Engineer: The binder covers a largely nonpolar surface of helices, strands and loops on a phosphoribosyltransferase from Spirochaetota.

The target sequence is MKMLEDIKARIREIAFPEIDLIVGIARGGIIPAAMLAGFLKKDLDFIWFQYRNDLHQVVFDSPLCVKLPEKPLSGKKILLVEDRVKTGSTLLKAKEELEKKGGKIISLAVNGKADISLFDENCFPFPWIMNERI

The starting 69-residue minibinder is NDDDDDEEIEEAFREVLAGGDDGEDEDEVEQFLIRALNRYVVKKMKKGKASTKRIIKRLRKTMNFVFKN

Modelled complex:
Amino acid sequence: MKMLEDIKARIREIAFPEIDLIVGIARGGIIPAAMLAGFLKKDLDFIWFQYRNDLHQVVFDSPLCVKLPEKPLSGKKILLVEDRVKTGSTLLKAKEELEKKGGKIISLAVNGKADISLFDENCFPFPWIMNERI
Amino acid sequence: NDDDDDEEIEEAFREVLAGGDDGEDEDEVEQFLIRALNRYVVKKMKKGKASTKRIIKRLRKTMNFVFKN
């Protein structure tokens, strides 16, 4: 089990490249992206995908991008943050969408394979998860 | 209720600030705030019309506290 202190300590160990903007992949990436934005003293935004149609039925094989960052992206070095990376498909799609808007993407996973991985282990609960039955 | 969600996170901050430095473990305080923030974000995002500016403001306020050291 990872405590919040373990996550903070791991962040402090990373030698981050130059970053202009942190983008979290909603929803799981929001809290860790905010932590990184606070640590690095950088701007924060989100990207959101949905697997549902207009009737809220799960019908898509791949995510539909329903929200993009509002801040200008062209030429920006973006730290793209996901909480858990398994297949990498969501991370790849988010990277592609941000690259279309001119961003230069460096990916980060709290757990799993990315350009930067805080951890790459078996599944563990994140310390910010408390109300899992939402 | 959007108003109830905002009130809940504001109450969590008031409790932290009112407690002051009475010997509480800072890790427990940070954990309390992070969990409250996670609940706030999940509720706001589920409604589908959440203002990202308001969410970002709350996130930044909390993380200023968490990373002040």

How does it sit?

Analyst: Its second helix runs past target Trp128, Ile31 and Ile30, and its third past Phe46, Ala34 and Phe39. Every structure and outcome here is a prediction, with no measured affinity behind it.

Engineer: What does Phe67→Trp do, at the end of the third helix?

Analyst: It is predicted to improve binding and becomes the baseline. Phenylalanine lies against target Lys8, Met35, Gly38 and Phe39. Tryptophan trades the Met35 packing for a hydrogen bond to its backbone and reaches Ile11 and Arg12, suggesting that a larger ring with an NH donor suits this site.

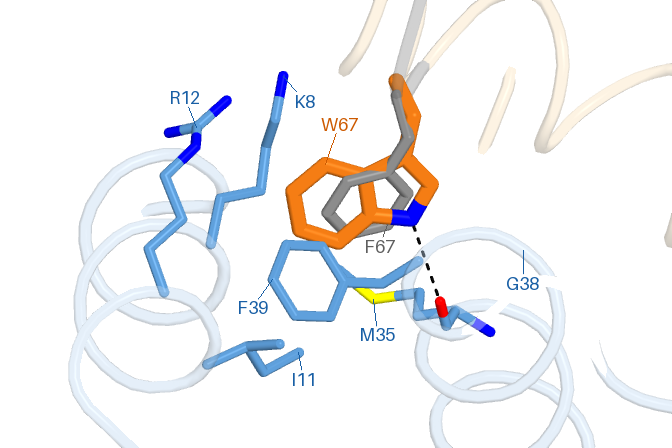
Phe67→Trp among target Lys8, Ile11, Arg12, Met35 and Phe39, with the old side chain gray, the new orange and target residues blue. The close-ups each come from a single predicted structure, whose polar contacts are dashed; only those that persist from model to model count as bonds in the text.

Engineer: And Arg35→Gln + Lys46→Ala, in the second helix?

Analyst: Predicted binding is essentially unchanged, so the baseline stays. Glutamine loses target Asn131 but preserves arginine's hydrogen bond to the Pro127 backbone and its contacts with Trp128 and Met130. Lys46 only grazed target Arg27, leaving little to lose.

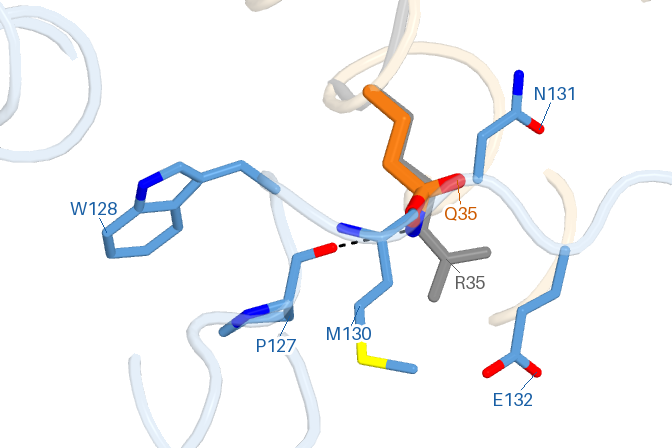
Arg35→Gln beside target Pro127, Trp128, Met130 and Asn131.

Engineer: How about Asp27→Tyr + Thr52→Ile?

Analyst: The calculation shows no real preference. Tyrosine replaces a like-charge pairing with target Glu5 by packing, and isoleucine settles against target Trp48, which threonine only brushed. Both look reasonable, yet together they bring no gain.

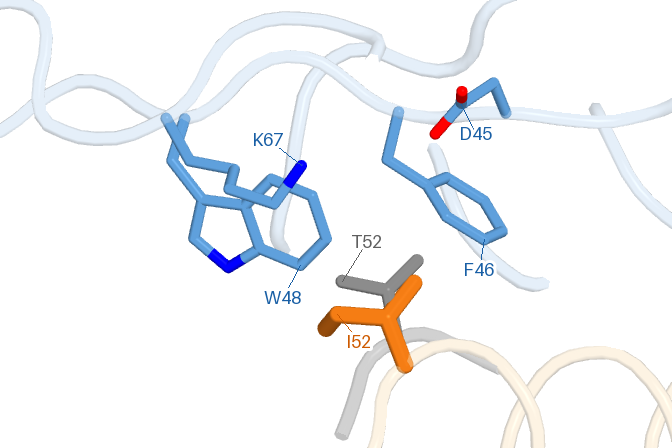
Thr52→Ile near target Phe46, Trp48 and Lys67.

Engineer: What about Arg60→Lys + Met63→Arg, in the third helix?

Analyst: This mutant is predicted to impair binding. Lysine drops Arg60's hydrogen bond to the target Lys42 backbone, while Arg63 leaves methionine's place against target Ala34 and Met35 for Gly38. A charge probably suits that nonpolar patch poorly, though either mutation could be responsible.

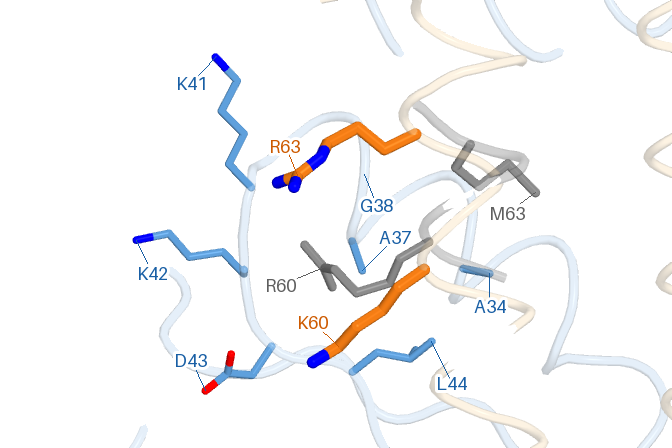
Arg60→Lys + Met63→Arg near target Ala34, Gly38 and Lys42.

Engineer: And Met63→Leu alone?

Analyst: Predicted binding is reduced. Leucine touches the same target Ala34 and Met35, so the contacts don't explain it. Perhaps its branched shape fits less well than flexible methionine.

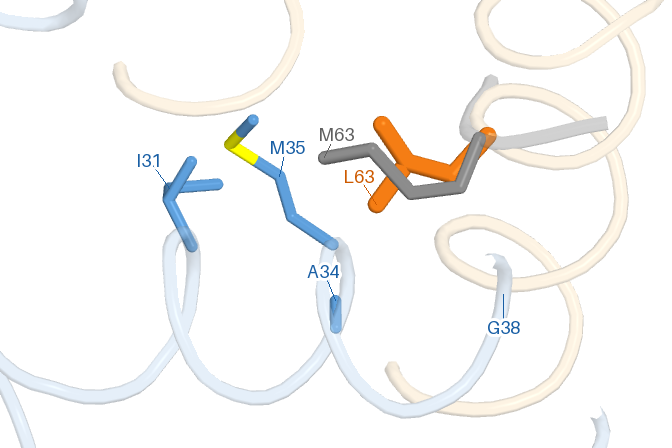
Met63→Leu beside target Ala34 and Met35.

Engineer: What happens with Arg35→Leu + Val42→Ala?

Analyst: Predicted binding holds about level. Leucine keeps target Trp128 and Met130 without the Pro127 hydrogen bond, so that bond seems dispensable in this mutant. Either side chain at binder position 42 merely skims target Arg27.

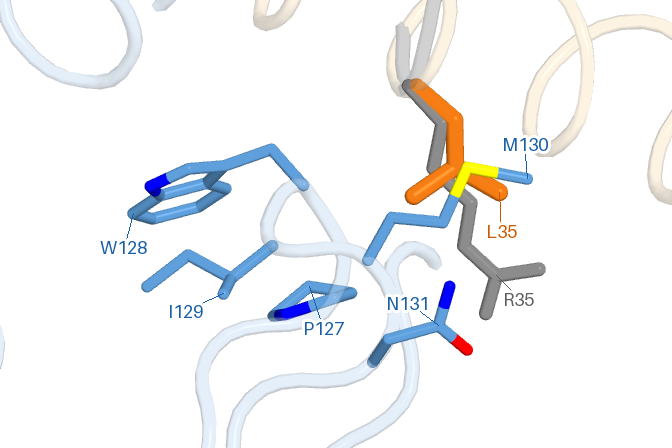
Arg35→Leu beside target Pro127, Trp128 and Met130.

Engineer: And Glu30→Lys + Ile34→Val, both in the second helix?

Analyst: The pair is favored by the calculation and joins the baseline. Lys30 removes a like-charge pairing with target Glu5, but turns a salt bridge with target Lys8 into another such pairing. Valine keeps target Trp128 while losing Leu4, Ile31 and Met35. These contacts don't account for the gain, and neither mutation can be credited alone.

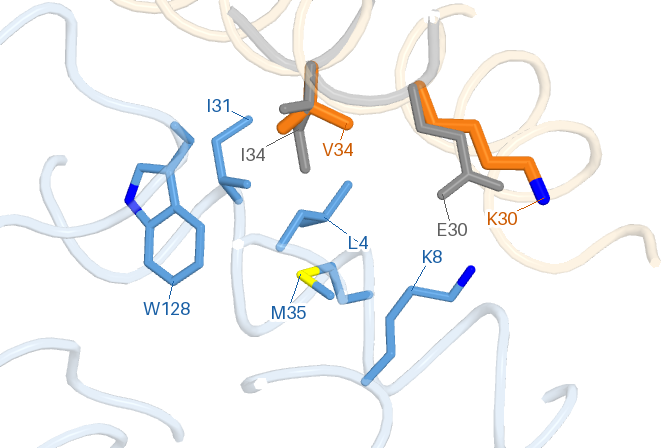
Glu30→Lys + Ile34→Val near target Leu4, Lys8, Ile31 and Trp128.

Engineer: How does Met63→Leu fare on this baseline?

Analyst: It is strongly disfavored by the calculation. Leucine again meets target Ala34 and Met35, while binder Thr52 switches from packing against target Lys67 to hydrogen bonding with it. Neither clearly explains so large a drop.

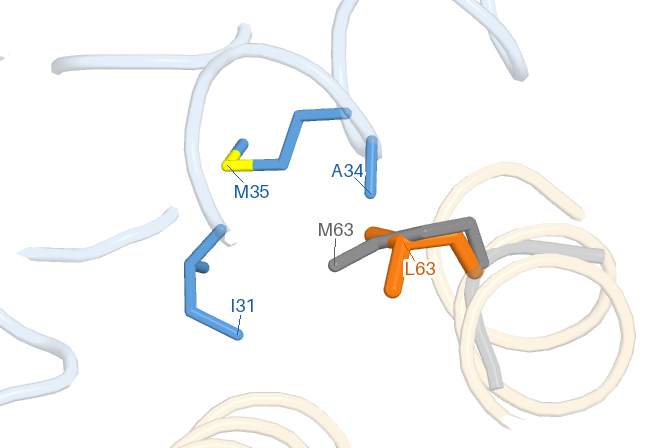
Met63→Leu near target Ile31, Ala34 and Met35.

Engineer: What of Arg35→Met + Ile56→Ala?

Analyst: Together they are predicted to impair binding. Methionine keeps target Trp128 and Met130 but loses the Pro127 hydrogen bond. Alanine still meets target Leu44 and Phe46, with much less nonpolar surface. Since leucine was tolerated at binder position 35, the shrunken side chain at 56 is the likelier cause.

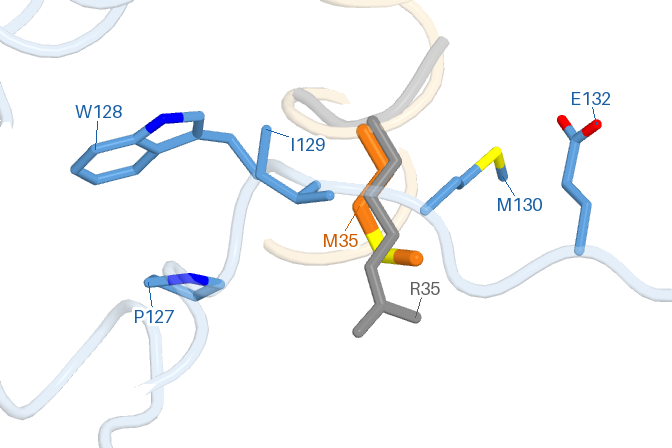
Arg35→Met beside target Pro127, Trp128 and Met130.

Engineer: And Lys46→Ala + Ser51→Thr?

Analyst: Predicted binding stays about the same. Alanine removes a positive charge near target Arg27 but hardly reaches that residue. Binder position 51, in a loop, makes no lasting target contact either way.

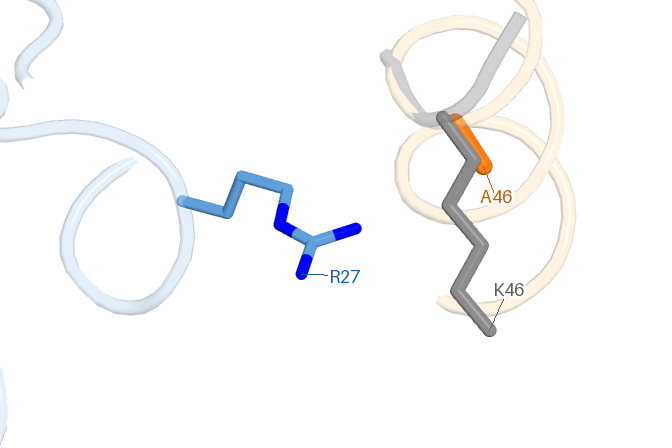
Lys46→Ala near target Arg27.

Engineer: What does Arg35→Gln + Arg60→Phe give?

Analyst: There is no appreciable change in predicted binding. Glutamine preserves the target Pro127 hydrogen bond and adds Ile129. Phenylalanine exchanges the bond to the target Lys42 backbone for nonpolar contact with Ala37 and Leu44, possibly an even trade.

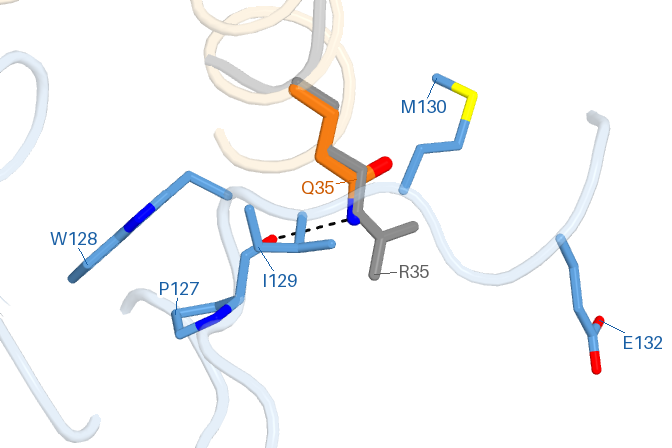
Arg35→Gln near target Pro127, Trp128, Ile129 and Met130.

Engineer: And Val16→Ile + Arg35→Gln?

Analyst: Predicted binding is improved, and both enter the baseline. Glutamine retains arginine's contacts with target Pro127, Trp128 and Met130, and binder Lys46 now rests against target Arg27. Position 16, in the binder's first helix, has no stable target contact before or after. Isoleucine might support the fold, as the earlier glutamine mutants gained nothing, but its effect isn't isolated.

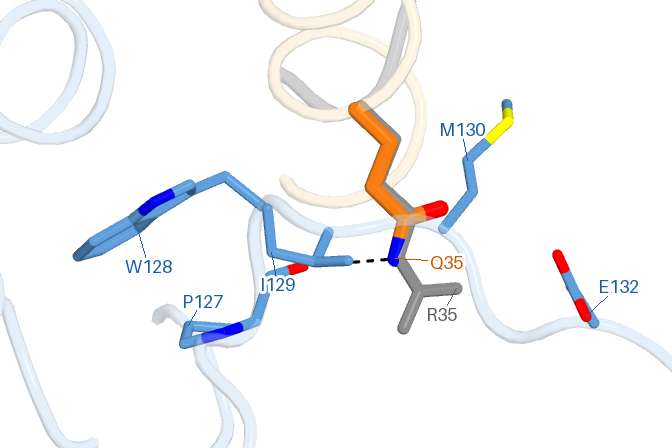
Arg35→Gln beside target Pro127, Trp128 and Met130.

Engineer: How about Val42→Ile + Met63→Leu?

Analyst: This mutant is predicted to impair binding severely. Ile42, like valine, only grazes target Arg27, and Leu63 keeps target Ala34 and Met35. Binder Lys46 and Thr52 lose their packing with target Arg27 and Lys67. Its earlier results make leucine the main suspect.

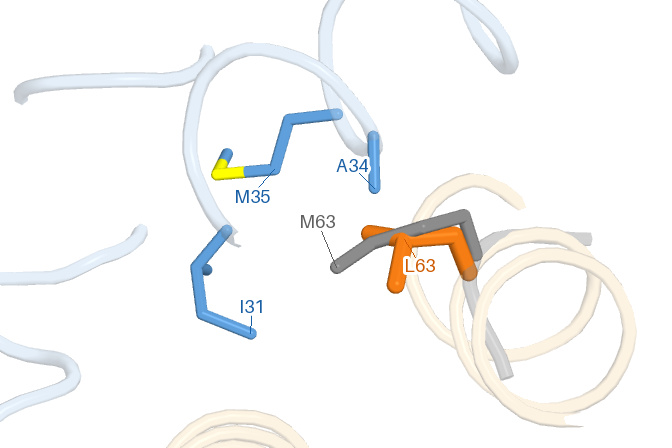
Met63→Leu beside target Ile31, Ala34 and Met35.

Engineer: And Asp27→Pro + Gln35→Glu?

Analyst: The calculation disfavors them. Proline removes the like charge beside target Glu5 while still touching it, but may strain the second helix. Glutamate gains a salt bridge with target Arg133 and keeps Met130, yet gives up Trp128 and the Pro127 hydrogen bond. The new bridge apparently doesn't offset the pair's costs.

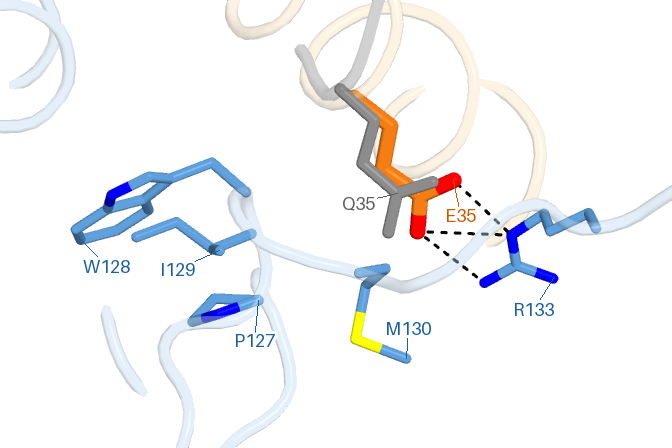
Gln35→Glu among target Pro127, Trp128, Met130 and Arg133.

Engineer: What about Gln31→Ile + Arg60→Phe?

Analyst: Predicted binding is sharply reduced. Binder Ile31 still touches target Leu4 but loses glutamine's hydrogen bond to its backbone and the Pro127 contact. Phe60 swaps the target Lys42 bond for packing with Ala37, Gly38 and Leu44. Losing backbone anchors on both helices may compound the cost.

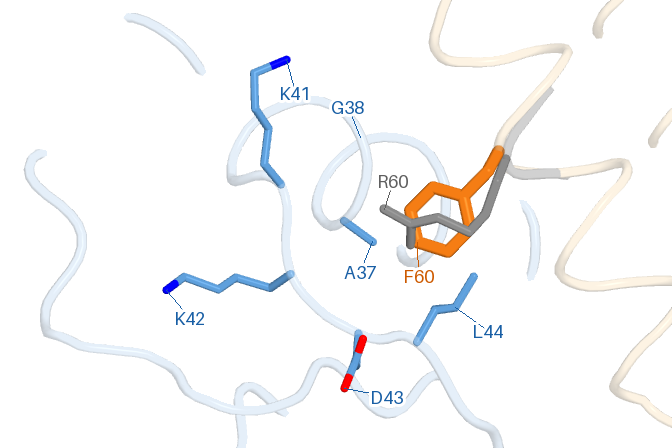
Arg60→Phe near target Ala37, Gly38, Lys42 and Leu44.

Engineer: And Gln31→Ile by itself?

Analyst: It is disfavored by the calculation, though less heavily than the pair. The target Leu4 hydrogen bond and Pro127 contact again disappear. Isoleucine's side chain cannot hydrogen bond, which suggests that glutamine's amide matters here.

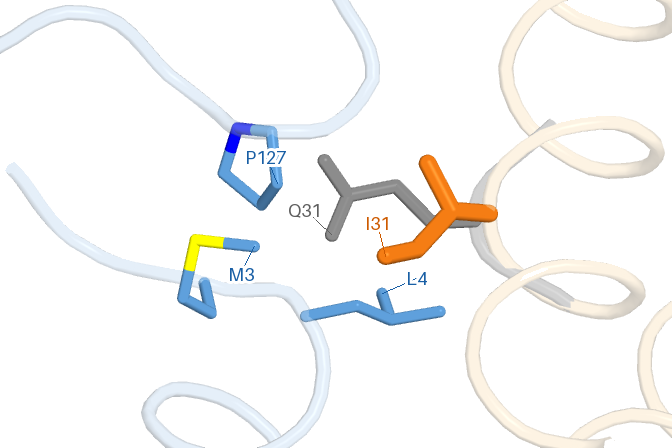
Gln31→Ile near target Met3, Leu4 and Pro127.

Engineer: What happens with Gln35→Leu + Trp67→Tyr?

Analyst: Predicted binding falls steeply. Leucine loses the target Pro127 hydrogen bond while adding Ile129. Tyrosine still bonds to the target Met35 backbone but, like phenylalanine, misses Ile11 and Arg12. Leucine was tolerated earlier, so the smaller ring is the more plausible cause.

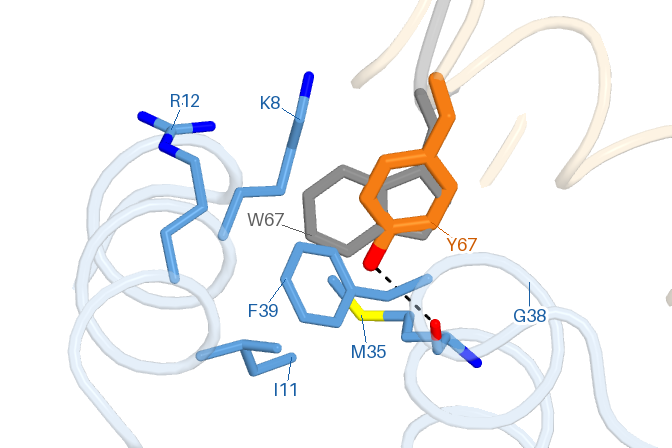
Trp67→Tyr among target Lys8, Ile11, Arg12, Met35 and Phe39.

Engineer: And Met63→Leu alone, on the current baseline?

Analyst: It is predicted to impair binding. Contact with target Ala34 and Met35 persists, but binder Arg39, Lys46 and Thr52 lose their packing with target Met130, Arg27 and Lys67. Leucine may subtly shift how the helices sit.

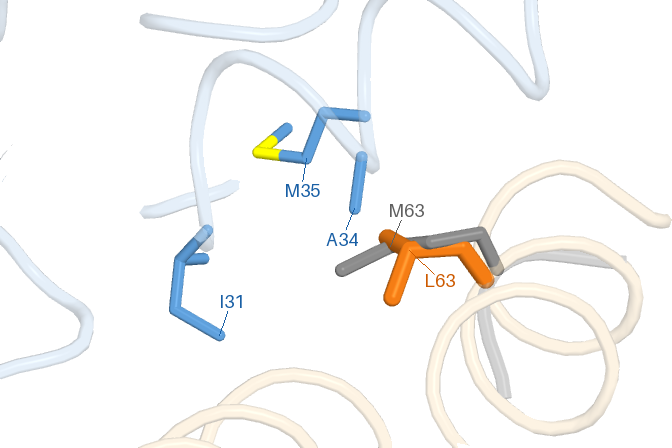
Met63→Leu near target Ile31, Ala34 and Met35.

Engineer: Which design comes out best?

Analyst: The one carrying Val16→Ile + Glu30→Lys + Ile34→Val + Arg35→Gln + Phe67→Trp. Its predicted binding is far better than the starting design's, and its interface is modelled with confidence.

Its sequence is NDDDDDEEIEEAFREILAGGDDGEDEDEVKQFLVQALNRYVVKKMKKGKASTKRIIKRLRKTMNFVWKN

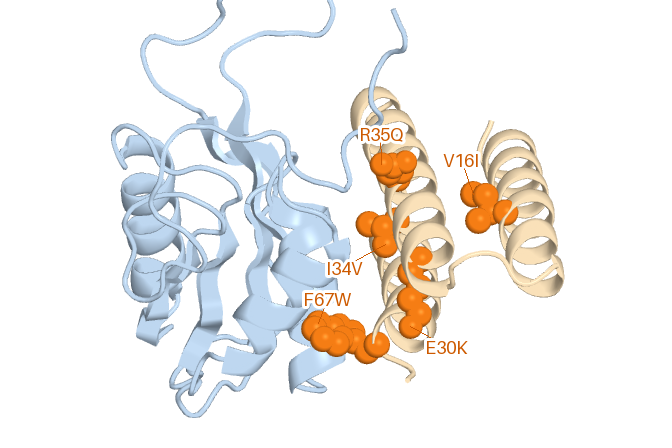
The final complex, with the target pale blue, the binder pale orange and side chains that differ from the start as orange spheres.

Engineer: So what does this target want from a binder?

Analyst: The predictions favor tryptophan at binder position 67, reaching target Ile11 and Arg12 and bonding to the Met35 backbone. They favor methionine at 63, against target Ala34 and Met35, and glutamine at 31, bonding to the target Leu4 backbone. A bulky nonpolar residue probably belongs at 56, against target Leu44 and Phe46. Binder Leu37, Val41, Met45 and Leu59 line the nonpolar surface around target Ile30 and Ile31, though none is varied here.

Binder position 35 accepts several side chains that maintain contact with target Trp128, while 42, 46 and 51 appear permissive. Lys30 with Val34, and Ile16 with Gln35, are supported as pairs.

The predictions argue against leucine at 63, isoleucine at 31 and a smaller ring at 67. With less certainty, because they come in pairs, they also discourage arginine at 63, alanine at 56, and proline at 27 with glutamate at 35.